Target, a bacterial HEPN domain-containing protein: MSRLVEEWIAKAEGDCVTSLREYRARKSPNYDAACFHAQQCIEKYLKAVLQKHGIPFRKIHDLEILLQSCLGLFPLWQSMQDDMELLTQYAIHFRYPGESADKAEAKQAVDAMKRCRDEIRMALDADE

Starting nanobody (VHH): QVQLVETGGGLVQPGGSLRLSCTASGFTFSDSSMNWVRQAPGKGLEWLSSIGKSGRVALYADSVKGRFTISRDNAKNTLYLQMNSLQPDDTAVYFCAKSDLDDDSAGLAYWGQGTQVTVSS

This is the structural model for those sequences.
């Protein structure tokens, strides 16, 4: 696995940790940050896959576009479409004043992140 | 050139319903998440709802949850907002908007001209 791919994965894992920490916080949880970092985790995992397989990608935050680029290699990843749509929308909307994620929304984001992360890691580990 | 045209606004009594439409052109509609925002008289912009490309995943602001429903018809390049249980403080100009998620930035980059909704007894 190349150094660049390993760096993408390391940064994605940093976002995973941050998302979970903000969701699980007992005092002053930051549910907006939990949603944002859940999206960032998966964005970086998808970019790691594209980088590993030499597939060009744009500097974008839209997980549906990044997922579409992976479907040629992993057609069964179509099952993650709704999770990718959810995570993309959360990253946009909870960054601005006037809207804040609640605990249920943060849980949805964290659960989507965990499902998608598990699938992507299995694919990255399966490649020799 | 991206164009977004909202229709369906009007005058309605409290408790009433309206359905807004937004016709899109100048981009591949089915490749974009879409949004509704509003601006009440003398106030700033308020995001209301977004919907992903498939039409299956939608988010709502707390102020409209349970009353408003976003939907899309990708074959017709049209975004919809069904508004139920309208109240006077829903009076605003309503805009549809397209997200721009390029270059590590995010935001609502393209907007229509808006349609007026007035809720008055």

The site on the target comprised a loop from Arg58 to Asp62, the neighboring Glu64, a helix from Gln81 to Ala91, and the loop beginning at Ile92. It mixed acidic side chains, such as Asp82 and Glu85, with nonpolar and aromatic ones, such as Leu86 and Tyr90. Numbering is sequential along each chain and follows no antibody scheme. All complexes were modeled, and the binding outcomes drawn from them are predictions, not measurements.

## Design 1

K53Y + A58L + D102W placed bulkier, more hydrophobic residues in CDR2 and CDR3. The starting nanobody had no reliable pose, so the original residues had no assignable contacts. The design was a poorer predicted binder than this parent. It also lacked a reliable pose, leaving the decline unexplained.

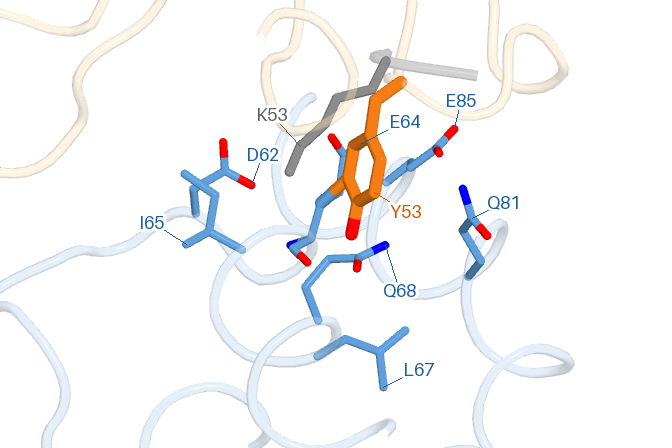
K53Y, with the old side chain in gray, the new one in orange, and target residues including Asp62, Glu64 and Glu85 in blue. These views use one predicted model apiece and draw its polar contacts as dashes; the text goes by what most predictions agree on, which may be fewer bonds.

## Design 2

S50R + L101N + D104G added a positive charge to CDR2 and removed a nonpolar and an acidic side chain from CDR3, all at positions with unknown partners. A poorer predicted binder resulted, with no dependable contacts to show why.

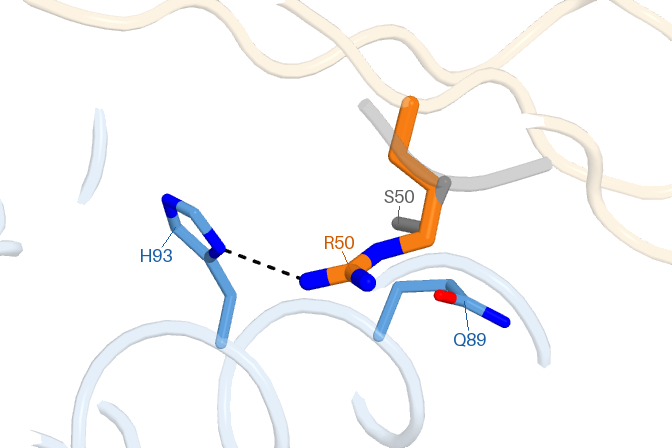
S50R with target Gln89 and His93.

## Design 3

V57S + L101F + S105E made CDR2 more polar and gave CDR3 an aromatic ring and another acid. This too was a poorer predicted binder than the starting sequence. Its placement was uncertain, and the three effects could not be separated.

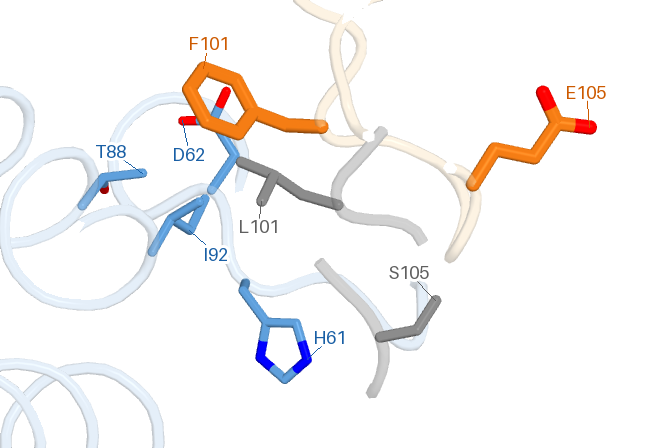
L101F and S105E with target His61, Asp62, Thr88 and Ile92.

## Design 4

S54R + L59Y + D104Y introduced an arginine and two tyrosines into the starting sequence. The combination made a poorer predicted binder, again without a pose firm enough to interpret.

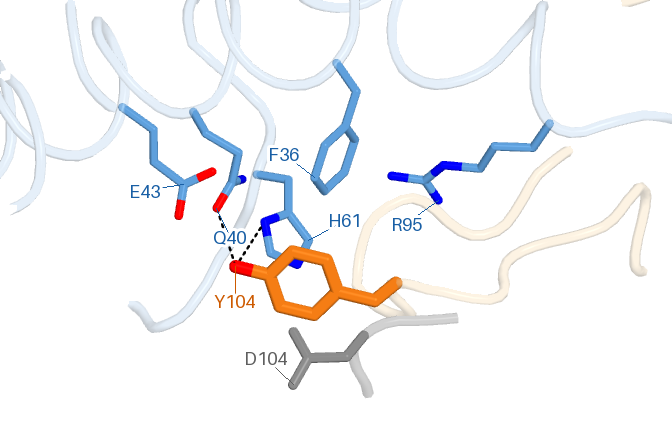
D104Y with target Phe36, Glu43, His61 and Arg95, the old binder superimposed on the new pose.

## Design 5

D31H + S50H + D104T removed two acids and put histidines in CDR1 and CDR2. The design was a poorer predicted binder, with no trustworthy interface to suggest a cause. The starting sequence remained the parent.

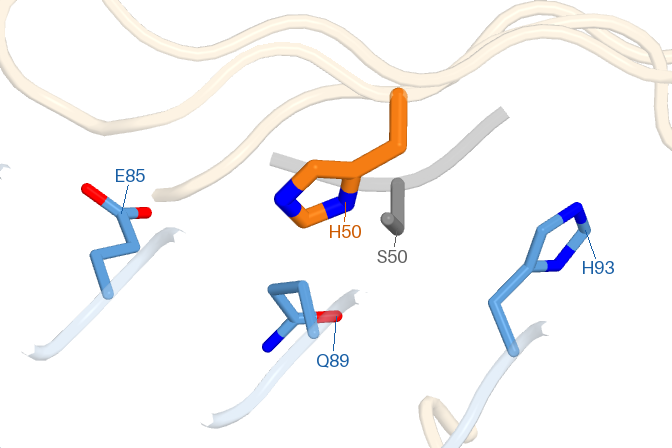
S50H with target Glu85, Gln89 and His93.

## Design 6

K53R exchanged a CDR2 lysine, whose contacts were unknown, for another basic residue. This single substitution gave a better predicted binder, which became the parent.

The nanobody now had a defined pose, in which Arg53 lay against target Glu64 and formed both a salt bridge and a backbone hydrogen bond with it. Arginine's longer reach and broad guanidinium group may have suited this acidic patch, since the charge itself was unchanged.

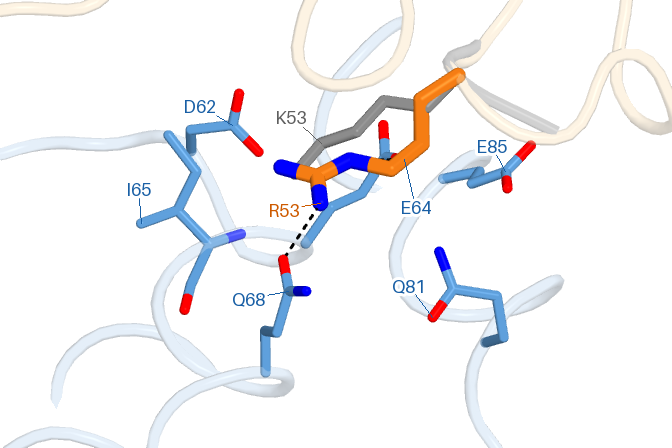
K53R with target Asp62, Glu64 and Glu85.

## Design 7

V57A shortened a CDR2 valine that rested on target Asp82, Glu85 and Leu86 and made a backbone hydrogen bond to Gln89. The design was a far poorer predicted binder and could no longer be placed reliably. Valine's branched side chain probably supplied packing against the helix that alanine was too small to provide.

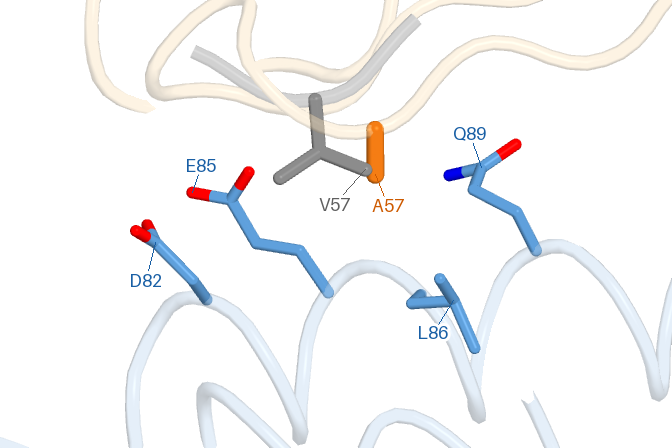
V57A with target Asp82, Glu85, Leu86 and Gln89.

## Design 8

L59Y replaced a CDR2 leucine that lay against target Gln89 and Tyr90. The result was a far poorer predicted binder with no settled pose. The longer, rigid tyrosine may not have fitted the space that leucine occupied.

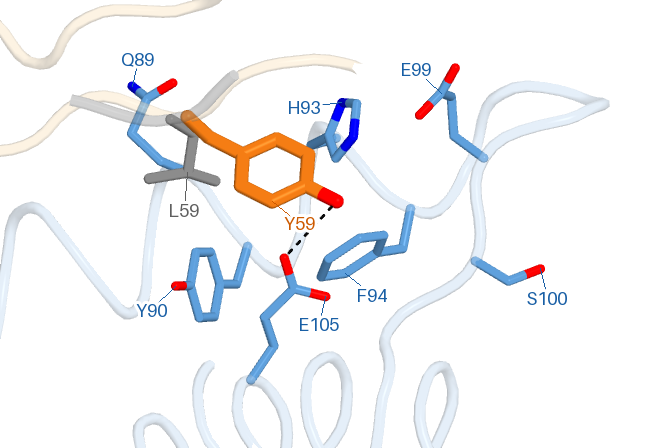
L59Y with target Gln89, Tyr90 and His93.

## Design 9

I51V trimmed a CDR2 residue that hydrogen-bonded to target Gln89 through its backbone. Predicted binding was about the same, and the parent was kept. Val51 made the same bond, consistent with a contact that depended little on the side chain.

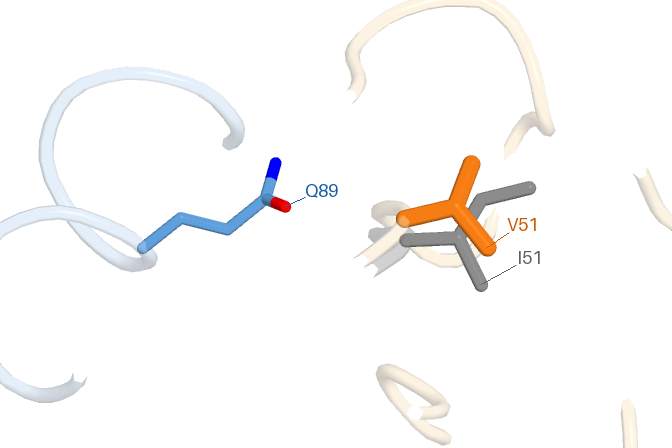
I51V with target Gln89.

## Design 10

S33N + G55R + D103F altered all three CDRs. Binder Ser33 and Gly55 had only grazed target Glu64 and Glu85, respectively, whereas Asp103 lay against target Lys59 and shared a main-chain hydrogen bond with it. The design was a poorer predicted binder, and its pose became uncertain. Disruption of the pairing with Lys59 was one possible cause, and crowding by the other two larger residues was another.

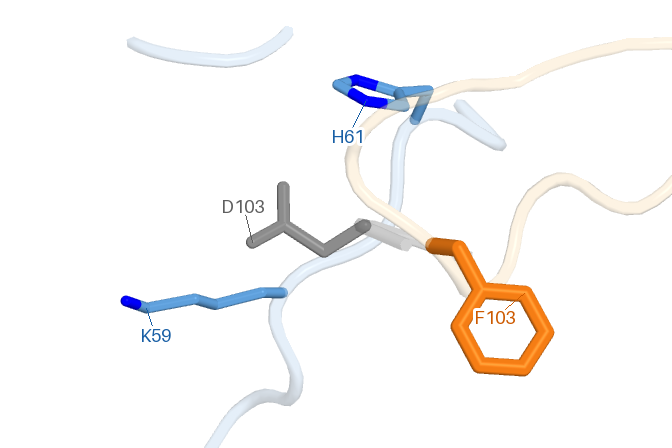
D103F with target Lys59 and His61.

## Design 11

R53K + D100N + A106I restored the original lysine and changed two CDR3 residues. In the parent, Arg53 engaged target Glu64, Asp100 had no consistent partner, and Ala106 brushed target Arg95 and Tyr96. The design was a comparable predicted binder and was not carried forward.

Lys53 stayed against target Glu64 and formed a salt bridge with target Asp62. Ile106 packed against target His61, Ile92 and Arg95, while Asn100 found no steady partner. Target Asp102 gained a salt bridge to binder Lys65 but also came near the like-charged binder Asp62. Lysine was thus tolerated at position 53 here, perhaps because the added packing offset the loss of arginine.

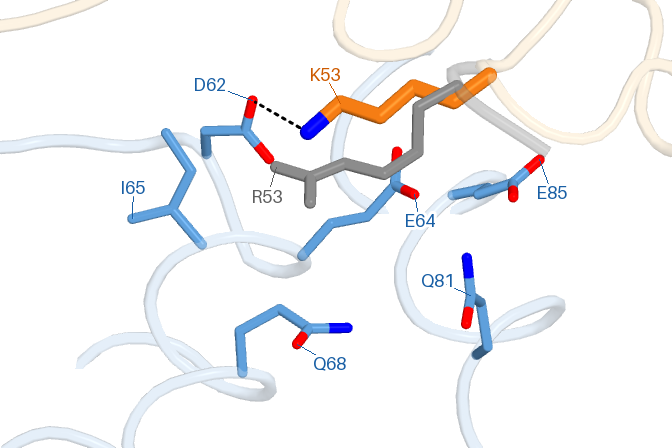
R53K with target Asp62, Glu64 and Glu85.

## Design 12

R56S + V57F + G107I replaced an arginine salt-bridged to target Asp82, the valine seated on the target helix, and a glycine in slight contact with target Arg95. It was neither a better nor a poorer predicted binder, so the parent stood.

The pose shifted. Phe57 spread over target Glu85, Leu86, Gln89 and Tyr90, Ser56 scarcely reached Asp82, and Ile107 made no lasting contact. Binder Arg53 traded its packing on Glu64 for bonds to Glu85, and binder Ser54 gained a hydrogen bond to Asp82, while Ser50 and Ile51 lost theirs to target Gln89. The gains and losses appeared to cancel.

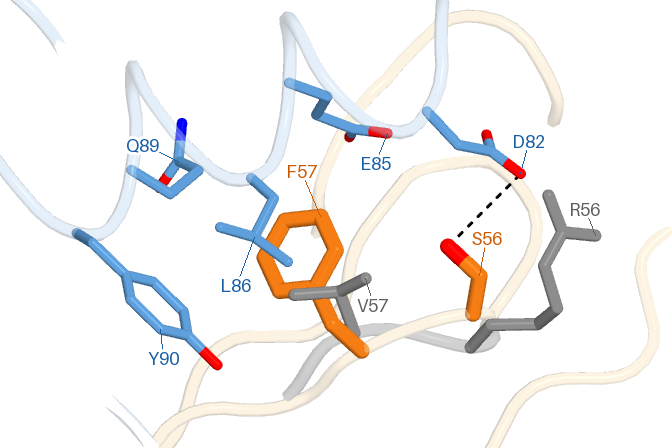
V57F and R56S with target Asp82, Glu85, Leu86, Gln89 and Tyr90, the old binder superimposed on the new pose.

## Design 13

G52F put a large ring in place of a CDR2 glycine that lightly touched target Glu64, Glu85 and Gln89. This produced a far poorer predicted binder, without a credible pose. The absence of a side chain probably let CDR2 approach the target closely, leaving no room for phenylalanine.

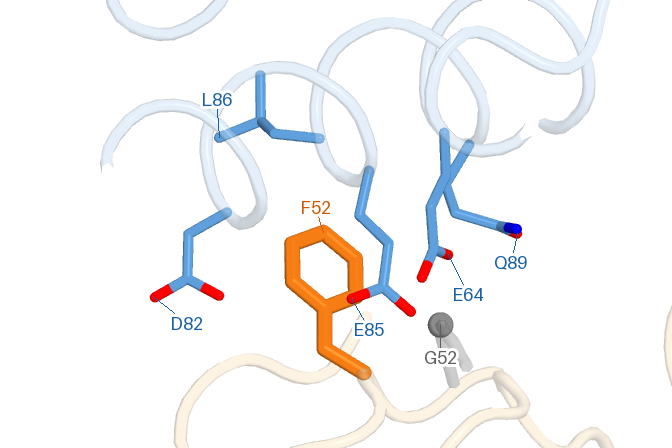
G52F with target Glu64, Glu85 and Gln89.

## Design 14

S33V + D100N + L101F changed CDR1 and CDR3. Binder Ser33 had grazed target Glu64, and Asp100 had no regular contact. Leu101 had packed against target His61, Asp62 and Ile92 and shared a main-chain hydrogen bond with His61. The design was a far better predicted binder and became the parent, with K53R retained.

Phe101 kept the leucine's contacts and also reached target Thr88 and Ala91. Val33 lightly touched target Glu64 and Gln89, as Asn100 did Ile92. In the binder framework, Leu45 now packed against target Tyr96, and Trp47 gained contact with target Gly98 and a main-chain hydrogen bond to Pro97.

Fuller packing by the phenyl ring was a plausible explanation, but no design isolated it. L101F had also been part of the poorer design 3, with a different parent and different accompanying substitutions.

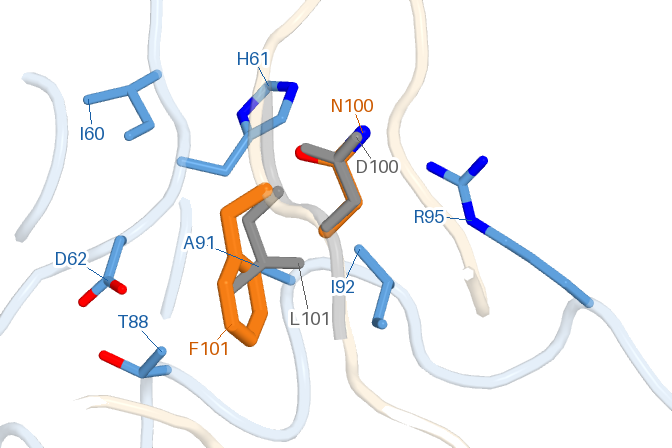
L101F and D100N with target His61, Asp62, Thr88, Ala91 and Ile92.

## Design 15

A106L enlarged a CDR3 alanine whose backbone hydrogen-bonded to target Arg95. Predicted binding was essentially unchanged, and alanine was retained. Leu106 packed against target His61 and Ile92, but the Arg95 bond disappeared. Binder Asp103 lost both a hydrogen bond to the target Ile60 backbone and an unfavorable approach to Glu43. Hydrogen bonds seemed to have been exchanged for packing with no net benefit.

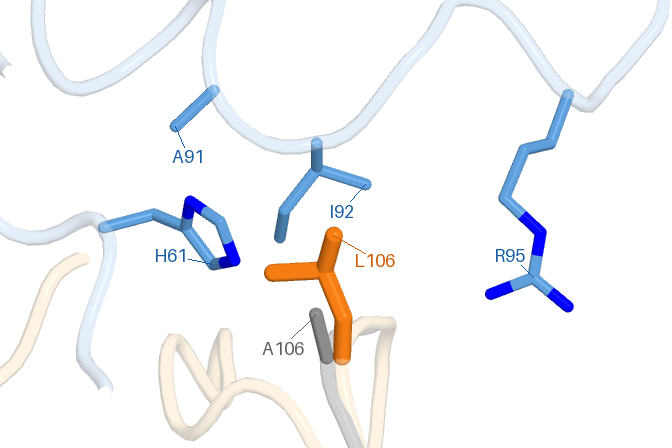
A106L with target His61, Ala91, Ile92 and Arg95.

## Design 16

R53K + S54D + S99L changed an arginine salt-bridged to target Asp62 and Glu64, a serine hydrogen-bonded to target Glu85, and a serine that just reached target Ile92. The design was a far poorer predicted binder and had no reliable pose. Repulsion between the new Asp54 and target Glu85 was a likely contributor, although the other two substitutions could not be excluded.

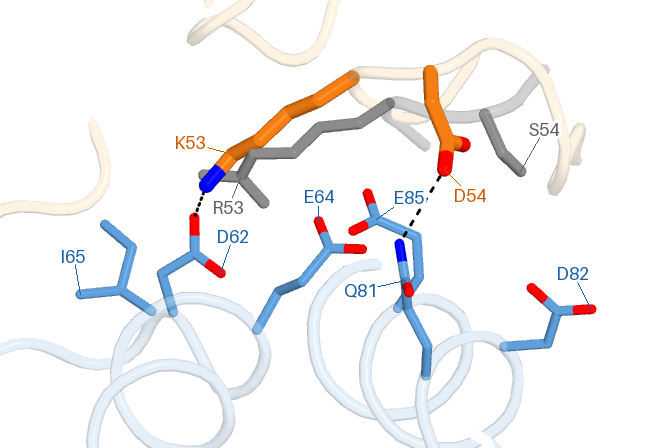
R53K and S54D with target Asp62, Glu64, Asp82 and Glu85.

## Final design and interface preferences

Design 14 was the best overall. It carried S33V + K53R + D100N + L101F and was a far better predicted binder than the starting nanobody, with a confidently modeled interface.

Final sequence: QVQLVETGGGLVQPGGSLRLSCTASGFTFSDSVMNWVRQAPGKGLEWLSSIGRSGRVALYADSVKGRFTISRDNAKNTLYLQMNSLQPDDTAVYFCAKSNFDDDSAGLAYWGQGTQVTVSS

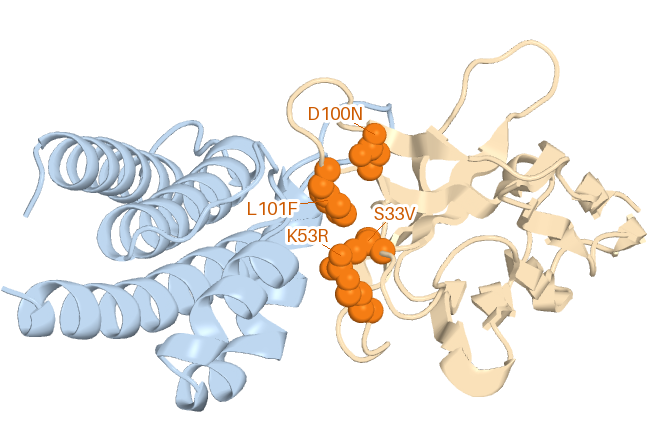
The whole final complex, with the target in pale blue, the binder in pale orange, and side chains that differ from the start as orange spheres.

In CDR2, the predictions favored basic and hydrogen-bonding side chains facing the target's acids: Arg53 at Asp62 and Glu64, Arg56 at Asp82, and Ser54 at Glu85. Medium-sized aliphatic residues, binder Val57 and Leu59, covered the helix, and binder Ser50 hydrogen-bonded to target Gln89.

In CDR3, they favored a large hydrophobic residue at position 101, packed between target His61 and Ile92, with the main chains of residues 101 and 103 bonded to target His61 and Lys59. Binder Asp102 paired with target Arg58. Binder Leu45, Trp47 and Leu108 supplied nonpolar surface for the target loop around Tyr96, and binder Lys65 met target Asp102 and Glu105.

The predictions disfavored a bulky ring at binder position 52, alanine at 57 and tyrosine at 59. On the weaker evidence of combined substitutions, they also argued against an acid at 54 and phenylalanine at 103. Larger hydrophobic residues at 57 or 106 were tolerated but brought no predicted gain when existing polar contacts were lost.